Designing a minibinder against a bacterial nucleoside triphosphate pyrophosphatase

This site on a bacterial nucleoside triphosphate pyrophosphatase poses a problem of mixed chemistry. An exposed β-strand offers backbone hydrogen bonds, a neighbouring helix presents leucines, and charged side chains border both. A binder has to cover this surface while paying for the water it strips from polar groups.

Target sequence: MELILGSQSSTRANLLKEHGIKFEQKALYFDEESLKTTDPREFVYLACKGKLEKAKELLANNCAIVVADSVVSVGNRMQRKAKNKQEALEFLKRQNGHEIEVLTCSALISPVLEWLDLSVFRARLKAFDPSEIEKYLESGLWQESAGCVRLEDFHKPYIKSSSENLSVGLGLNVEGLLGALKLGAKLSSL

Starting binder, 66 residues: MEEEIKAEIVSLLKGLDIKRVYVEDGEVVVIASDKSEDGYRIHELKFKVNPELMRKIFNEALEELK

Predicted starting complex, target first:
């Protein structure tokens, strides 16, 4: 069974590589601006379902497709990709010294199985160093991440405590995906 | 093989509350969530083959999850 990652995210691709999962990466487009909800859980679920619908158009025998969507929530207010540096600053200010949530919806479709998981990574953050905020904003590294959250670099030293499901925080429930892939393989043997 | 399929289902659903199980277009669909009051985590499975066998295996997995 060939696996296709229906995401252009380098972080999601790296998660698959780190777990020894072979895959091809392909662009998959879903118009997230068509979604009108402001609720983070509903948004990420509907976005993931929309991507799953588009993935069905690519599905072939002997292939499985994984899709995902992530948003950040701070005080139950959704943070998507920042539009510009000023919005990125506002996102970081709201996160500063608070609890954040990264909500990730991951889904797999194959000829034998559909799997979908919406999980939440939670972290309590220390106060940010103001000079490091400026360096981060100038770096541009925040541009492709929901809420400008990068647990692997900028945010890493500020994590006071967190839930154990880091992969969800990085944008893909890879542990759940591995279980779904194993189940799919066994179902294909029937 | 049925035991292996059951084991994977149990592993995927461990710690979740099964909210709905139904058949749609010959496919067994399972919807589960975490046990928190807001149901913040959602988990969905759709078994697209062998619906009678999958219903049997899933019912056995449910007994193990109790």
């Amino acid at each position: 069974m060939e696996l296709i990652l229906g995401s252009q995210s380098s972080t999601r691709a790296n998660l698959l590589k780190e777990h020894g999962i072979k895959f091809e990466q392909k662009a998959l487009y879903f118009d997230e601006e068509s979604l009108k909800t402001t609720d983070p859980r509903e948004f990420v679920y509907l976005a993931c379902k929309g991507k799953l619908e588009k993935a069905k158009e690519l599905l072939a025998n002997n292939c499985a497709i994984v899709v995902a969507d992530s948003v950040v929530s701070v005080g139950n207010r959704m943070q998507r990709k920042a539009k510009n540096k000023q919005e990125a600053l506002e996102f970081l200010k709201r996160q500063n010294g608070h609890e954040i949530e990264v909500l990730t919806c991951s889904a797999l479709i194959s000829p034998v199985l559909e799997w979908l998981d919406l999980s939440v990574f939670r972290a309590r953050l220390k106060a940010f160093d103001p000079s490091e905020i400026e360096k981060y904003l100038e770096s541009g590294l925040w541009q492709e991440s929901a809420g400008c959250v990068r647990l692997e670099d900028f945010h890493k030293p500020y994590i006071k405590s967190s839930s154990e499901n880091l992969s969800v925080g990085l944008g893909l429930n890879v542990e759940g995906l591995l279980g779904a892939l194993k189940l799919g393989a066994k179902l294909s043997s029937l | 093989m049925e035991e292996e399929i059951k084991a994977e289902i149990v592993s995927l659903l461990k710690g979740l509350d099964i909210k709905r199980v139904y058949v749609e277009d010959g496919e067994v669909v399972v919807i589960a969530s975490d046990k928190s009051e807001d149901g913040y985590r959602i988990h969905e499975l759709k078994f697209k083959v062998n619906p009678e066998l999958m219903r049997k295996i899933f019912n056995e997995a449910l007994e193990e999850l109790k």

The structures and all effects on binding come from a prediction model, so they are plausible estimates rather than measurements.

At the start, the binder's third strand pairs with the target strand from Glu114 to Leu118, while its first helix lies against target Leu183, Lys186 and Leu187. Each step is compared with the parent, the best design up to that point.

Step 1. E8K is expected to give a weaker binder. On the binder's first helix, lysine rests against target Lys182, Leu183 and Lys186 just as glutamate does. The likely cost is a positive charge placed beside two target lysines, and Glu8 stays.

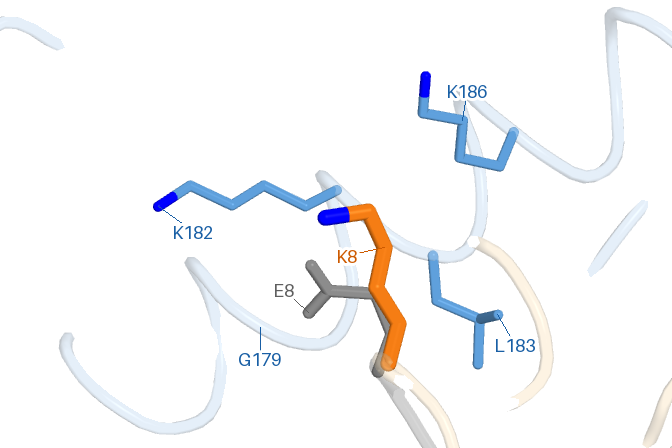
E8K beside target Lys182, Leu183 and Lys186, with the old side chain in gray, the new in orange and target residues in blue. Each close-up shows one of several predicted models, with close polar atoms joined by dashes; the discussion ignores those that don't recur across predictions.

Step 2. D17E is predicted to be tolerated, without gain. This position on the binder's first strand makes no lasting contact with the target as either acid, and the parent is unchanged.

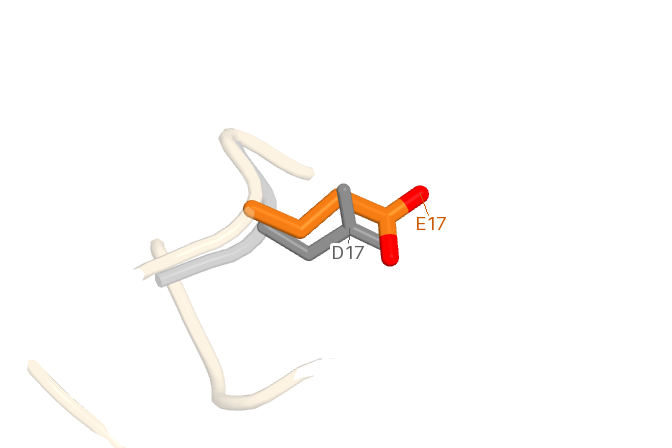
D17E, with no target residue near enough to show.

Step 3. L12F/K48L makes the design far less likely to bind, by the model. Leu12, on the binder's first helix, covers target Gly179 and Leu183; phenylalanine leaves Leu183 and reaches Trp115 and Ala180. In the loop after the third strand, Leu48 keeps the backbone pairing with target Val112 but loses lysine's salt bridge to Glu114 and hydrogen bond to the Ser110 backbone. Either substitution could be responsible, and neither is kept.

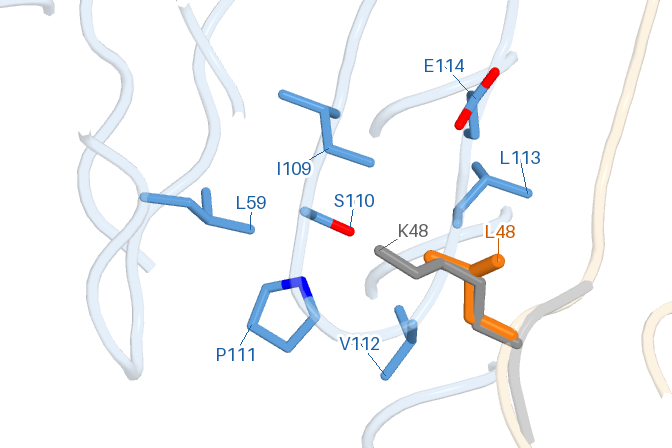
K48L among target Ser110, Pro111, Val112, Leu113 and Glu114.

Step 4. K19E leaves predicted binding about the same. Neither side chain reaches the target from the binder's first strand. Elsewhere, binder Asp38 gains a backbone hydrogen bond to target Arg122, while binder Gly39 loses one to target Arg41. The parent stands.

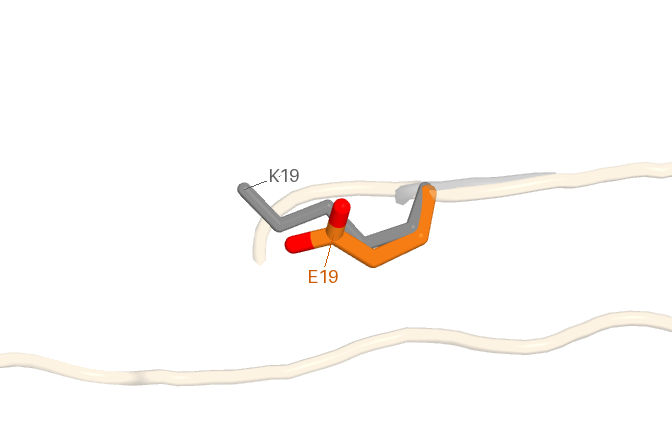
K19E, with no target residue within drawing distance.

Step 5. E4Q/L12K is predicted to be severely damaging. Both positions lie on the binder's first helix, where Gln4 preserves the contact with target Lys186. Lys12 hydrogen-bonds to the target Gly176 backbone but gives up Gly179 and Leu183, and binder Ile9 also parts from Leu183. Charge in a nonpolar patch is the likelier cause, though it is not isolated. Both substitutions are dropped.

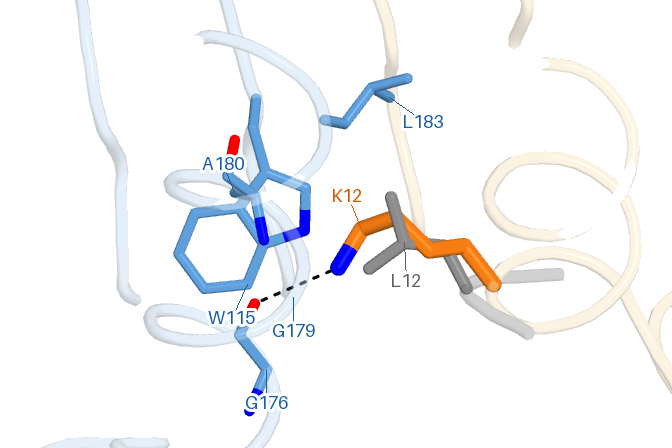
L12K near target Gly176, Gly179 and Leu183.

Step 6. With L45H, the design is expected to be a much weaker binder. Histidine, in the binder's pairing strand, still touches target Trp115, but nearby binder His43 loses its contacts with that tryptophan and hydrogen-bonds to target Asp117 instead. A polar ring probably suits this hydrophobic spot poorly, so Leu45 remains.

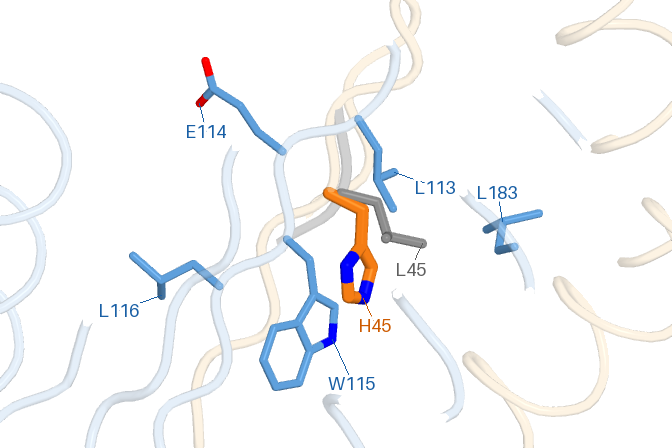
L45H with target Leu113, Trp115 and Leu183.

Step 7. F58V is predicted to be advantageous. Neither residue, on the binder's second helix, holds a target contact, yet binder Ile42 now meets target Tyr45 and binder Phe47 reaches target Leu183. The smaller side chain may let the binder settle differently against the site. This design becomes the parent.

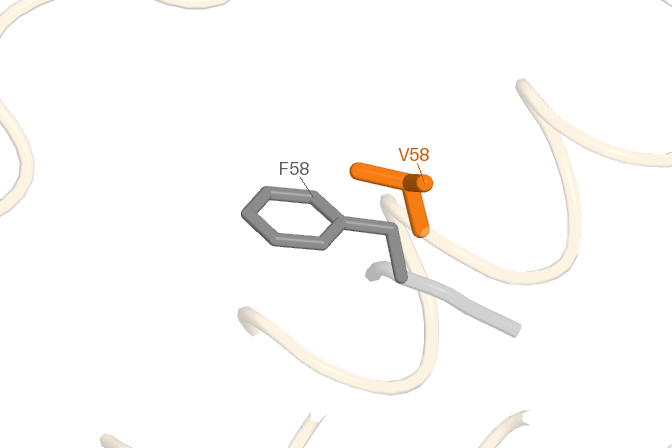
F58V, with no target residue close enough to appear.

Step 8. V28Y/H43L/V49K makes binding more likely, by the model. Position 28, on the binder's second strand, stays clear of the target. In the pairing strand, Leu43 gives up histidine's hydrogen bond to target Trp115 but still lies against the ring, a reasonable setting for leucine. In the binder's loop, Lys49 only grazes target Pro111 and Val112, where valine sat against Val112, and Lys48 loses its bond to target Ser110. No single substitution can take the credit, and all three are carried forward.

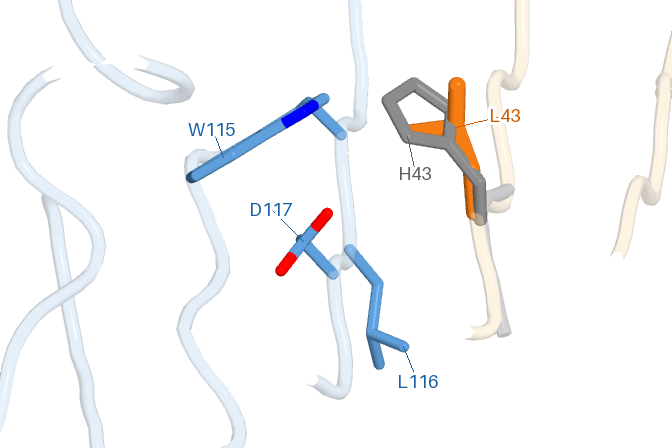
H43L beside target Trp115, Leu116 and Asp117.

Step 9. I9W/Y40W is expected to weaken binding greatly. On the binder's first helix, Trp9 retains the contact with target Leu183. In the loop before the pairing strand, Trp40 lies against target Arg41, Leu103 and Val120 but lacks tyrosine's hydrogen bond to Glu101. Binder Lys48 also loses its salt bridge to target Glu114, suggesting that the added bulk shifts the binder. The pair is discarded.

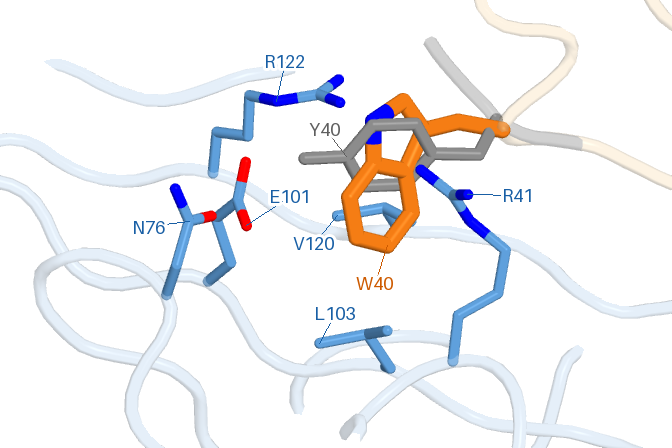
Y40W among target Arg41, Glu101, Leu103 and Val120.

Step 10. R41Q/F47V is predicted to be damaging. At one end of the binder's pairing strand, Gln41 reduces a salt bridge with target Asp117 to a hydrogen bond. At the other, Phe47 spans target Leu113, Leu183 and Leu187, whereas valine reaches only Leu187. Either loss could matter, and the parent is retained.

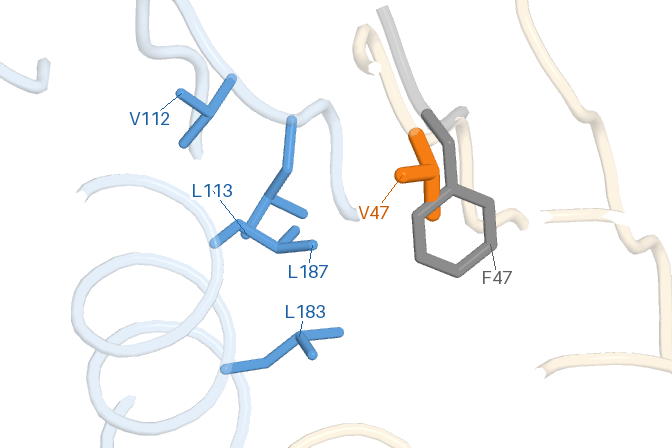
F47V facing target Leu113, Leu183 and Leu187.

Step 11. R41S/I42M/E44V is about as likely to bind as the parent, by the model. Along the binder's pairing strand, Ser41 loses the salt bridge to target Asp117, and Met42 leans on target Tyr45 rather than Arg41 and Leu118. Val44 forfeits glutamate's bonds to target Tyr45 and Lys49. The backbone hydrogen bonds to target Leu116 and Leu118 survive, which may explain the tolerance. The set is not adopted, but it points to F47V as the likelier problem in step 10.

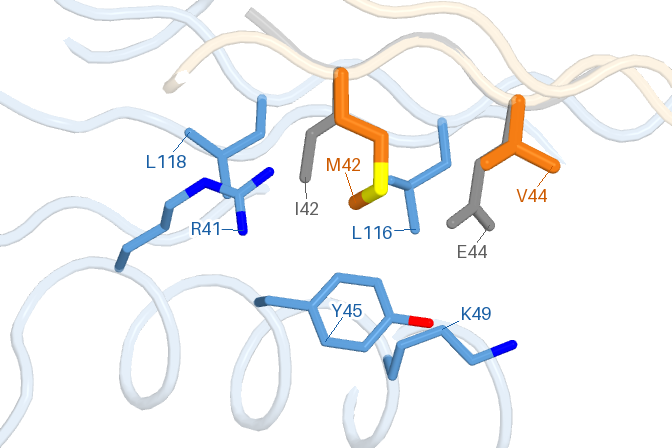
I42M/E44V with target Arg41, Tyr45, Lys49, Leu116 and Leu118.

Step 12. L45R is expected to give a far weaker binder. Arginine keeps the strand's contact with target Trp115 and adds a hydrogen bond to the Leu116 backbone. However, binder Leu43 leaves Trp115, and binder Lys48 loses target Leu113 and Glu114. As with histidine, a polar group here seems to unsettle its neighbours, and leucine is kept.

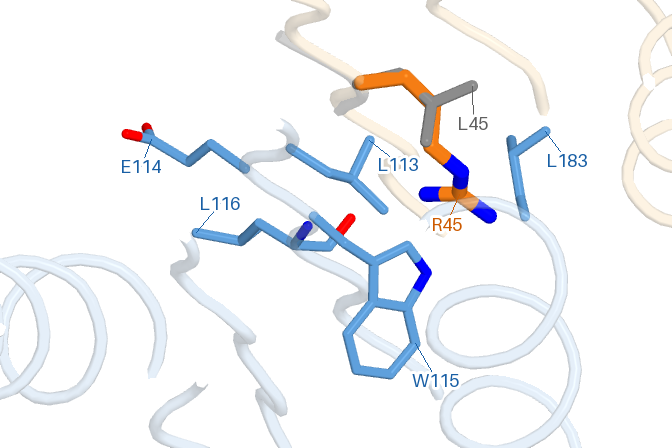
L45R near target Leu113, Glu114, Trp115 and Leu116.

Step 13. S11A/K49V is predicted to be neutral. Position 11, on the binder's first helix, has no persistent target contact either way. Val49 restores the loop's contact with target Val112, and binder Lys48 regains its bond to target Ser110. Binder Lys49 therefore looks dispensable for the gain in step 8, though it stays in the unchanged parent.

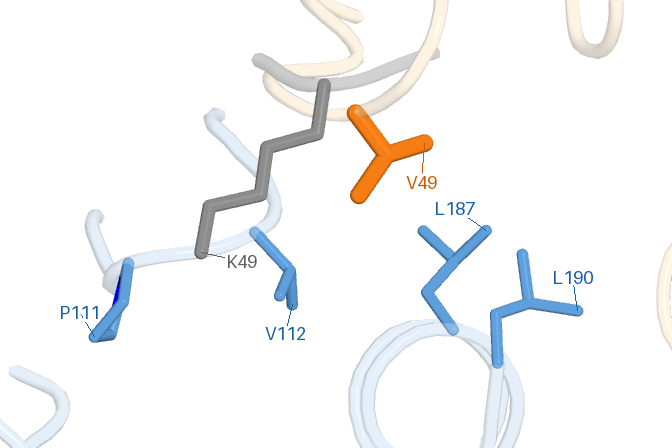
K49V beside target Pro111, Val112, Leu187 and Leu190.

Step 14. L45I is predicted to be tolerated, with no advantage. Isoleucine loses leucine's contact with target Trp115 and only brushes Leu113 and Glu114. Since histidine and arginine keep that contact and fare badly, nonpolar character probably matters more at this strand position than touching the tryptophan. The parent keeps Leu45.

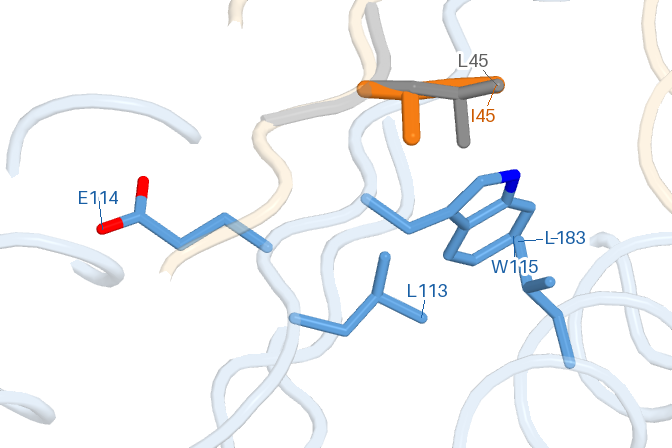
L45I with target Leu113, Glu114 and Trp115.

Step 15. K19E/Y28V is expected to give a stronger binder. Neither position, on the binder's first and second strands, touches the target before or after. Elsewhere, binder Glu37 gains a backbone hydrogen bond to target Arg122 and binder Tyr40 meets target Leu118, while binder Ile42 leaves target Arg41. K19E alone is neutral in an earlier parent, and the contacts do not clearly explain this gain. Both substitutions are kept.

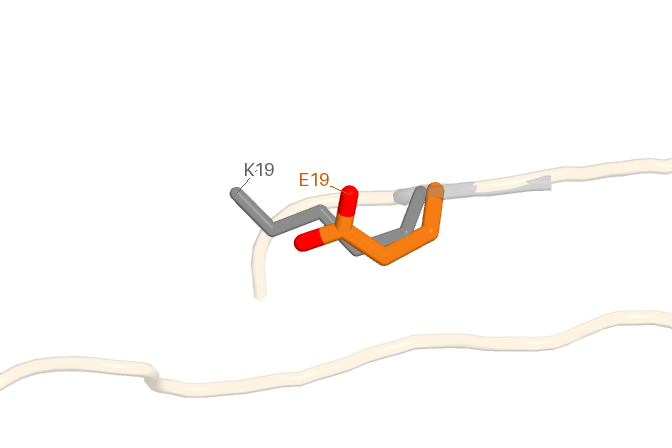
K19E, with no target residue in range to be drawn.

The best design comes from step 15. With Val28 restored, it differs from the start by K19E/H43L/V49K/F58V. It is predicted to be a much stronger binder than the starting design, and its interface is modelled with confidence.

Final sequence: MEEEIKAEIVSLLKGLDIERVYVEDGEVVVIASDKSEDGYRILELKFKKNPELMRKIVNEALEELK

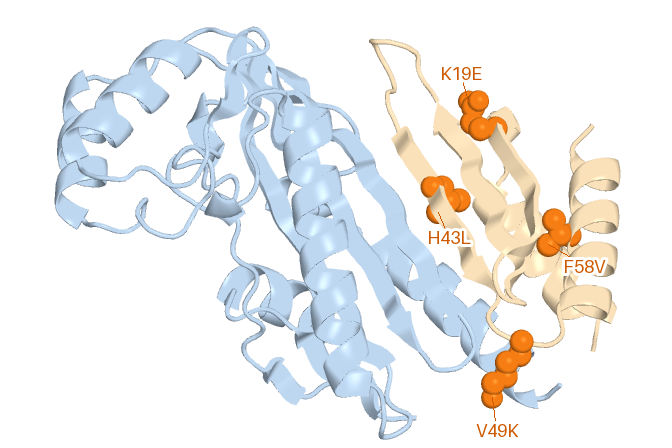
The final complex, with the target in pale blue, the binder in pale orange and side chains that differ from the start as orange spheres.

The predictions favor a binder whose residues 42, 44, 46 and 48 pair through the backbone with target Leu118, Leu116, Glu114 and Val112. Beside target Trp115, they favor an aliphatic residue at binder position 45 and perhaps leucine at 43, though H43L is never tested alone. Binder position 8, next to target Lys182 and Lys186, does better as glutamate than as lysine, and position 58, away from the target, does better as valine than as phenylalanine.

Combined substitutions suggest, less firmly, keeping binder Leu12 and Phe47 over the target's leucines and binder Lys48 within reach of target Glu114. The side chains at binder positions 41, 42 and 44 appear more forgiving. The predictions argue against polar or charged residues at 45 and positive charge at 8, and tentatively against lysine or phenylalanine at 12, a small residue at 47, and tryptophans at 9 and 40 together.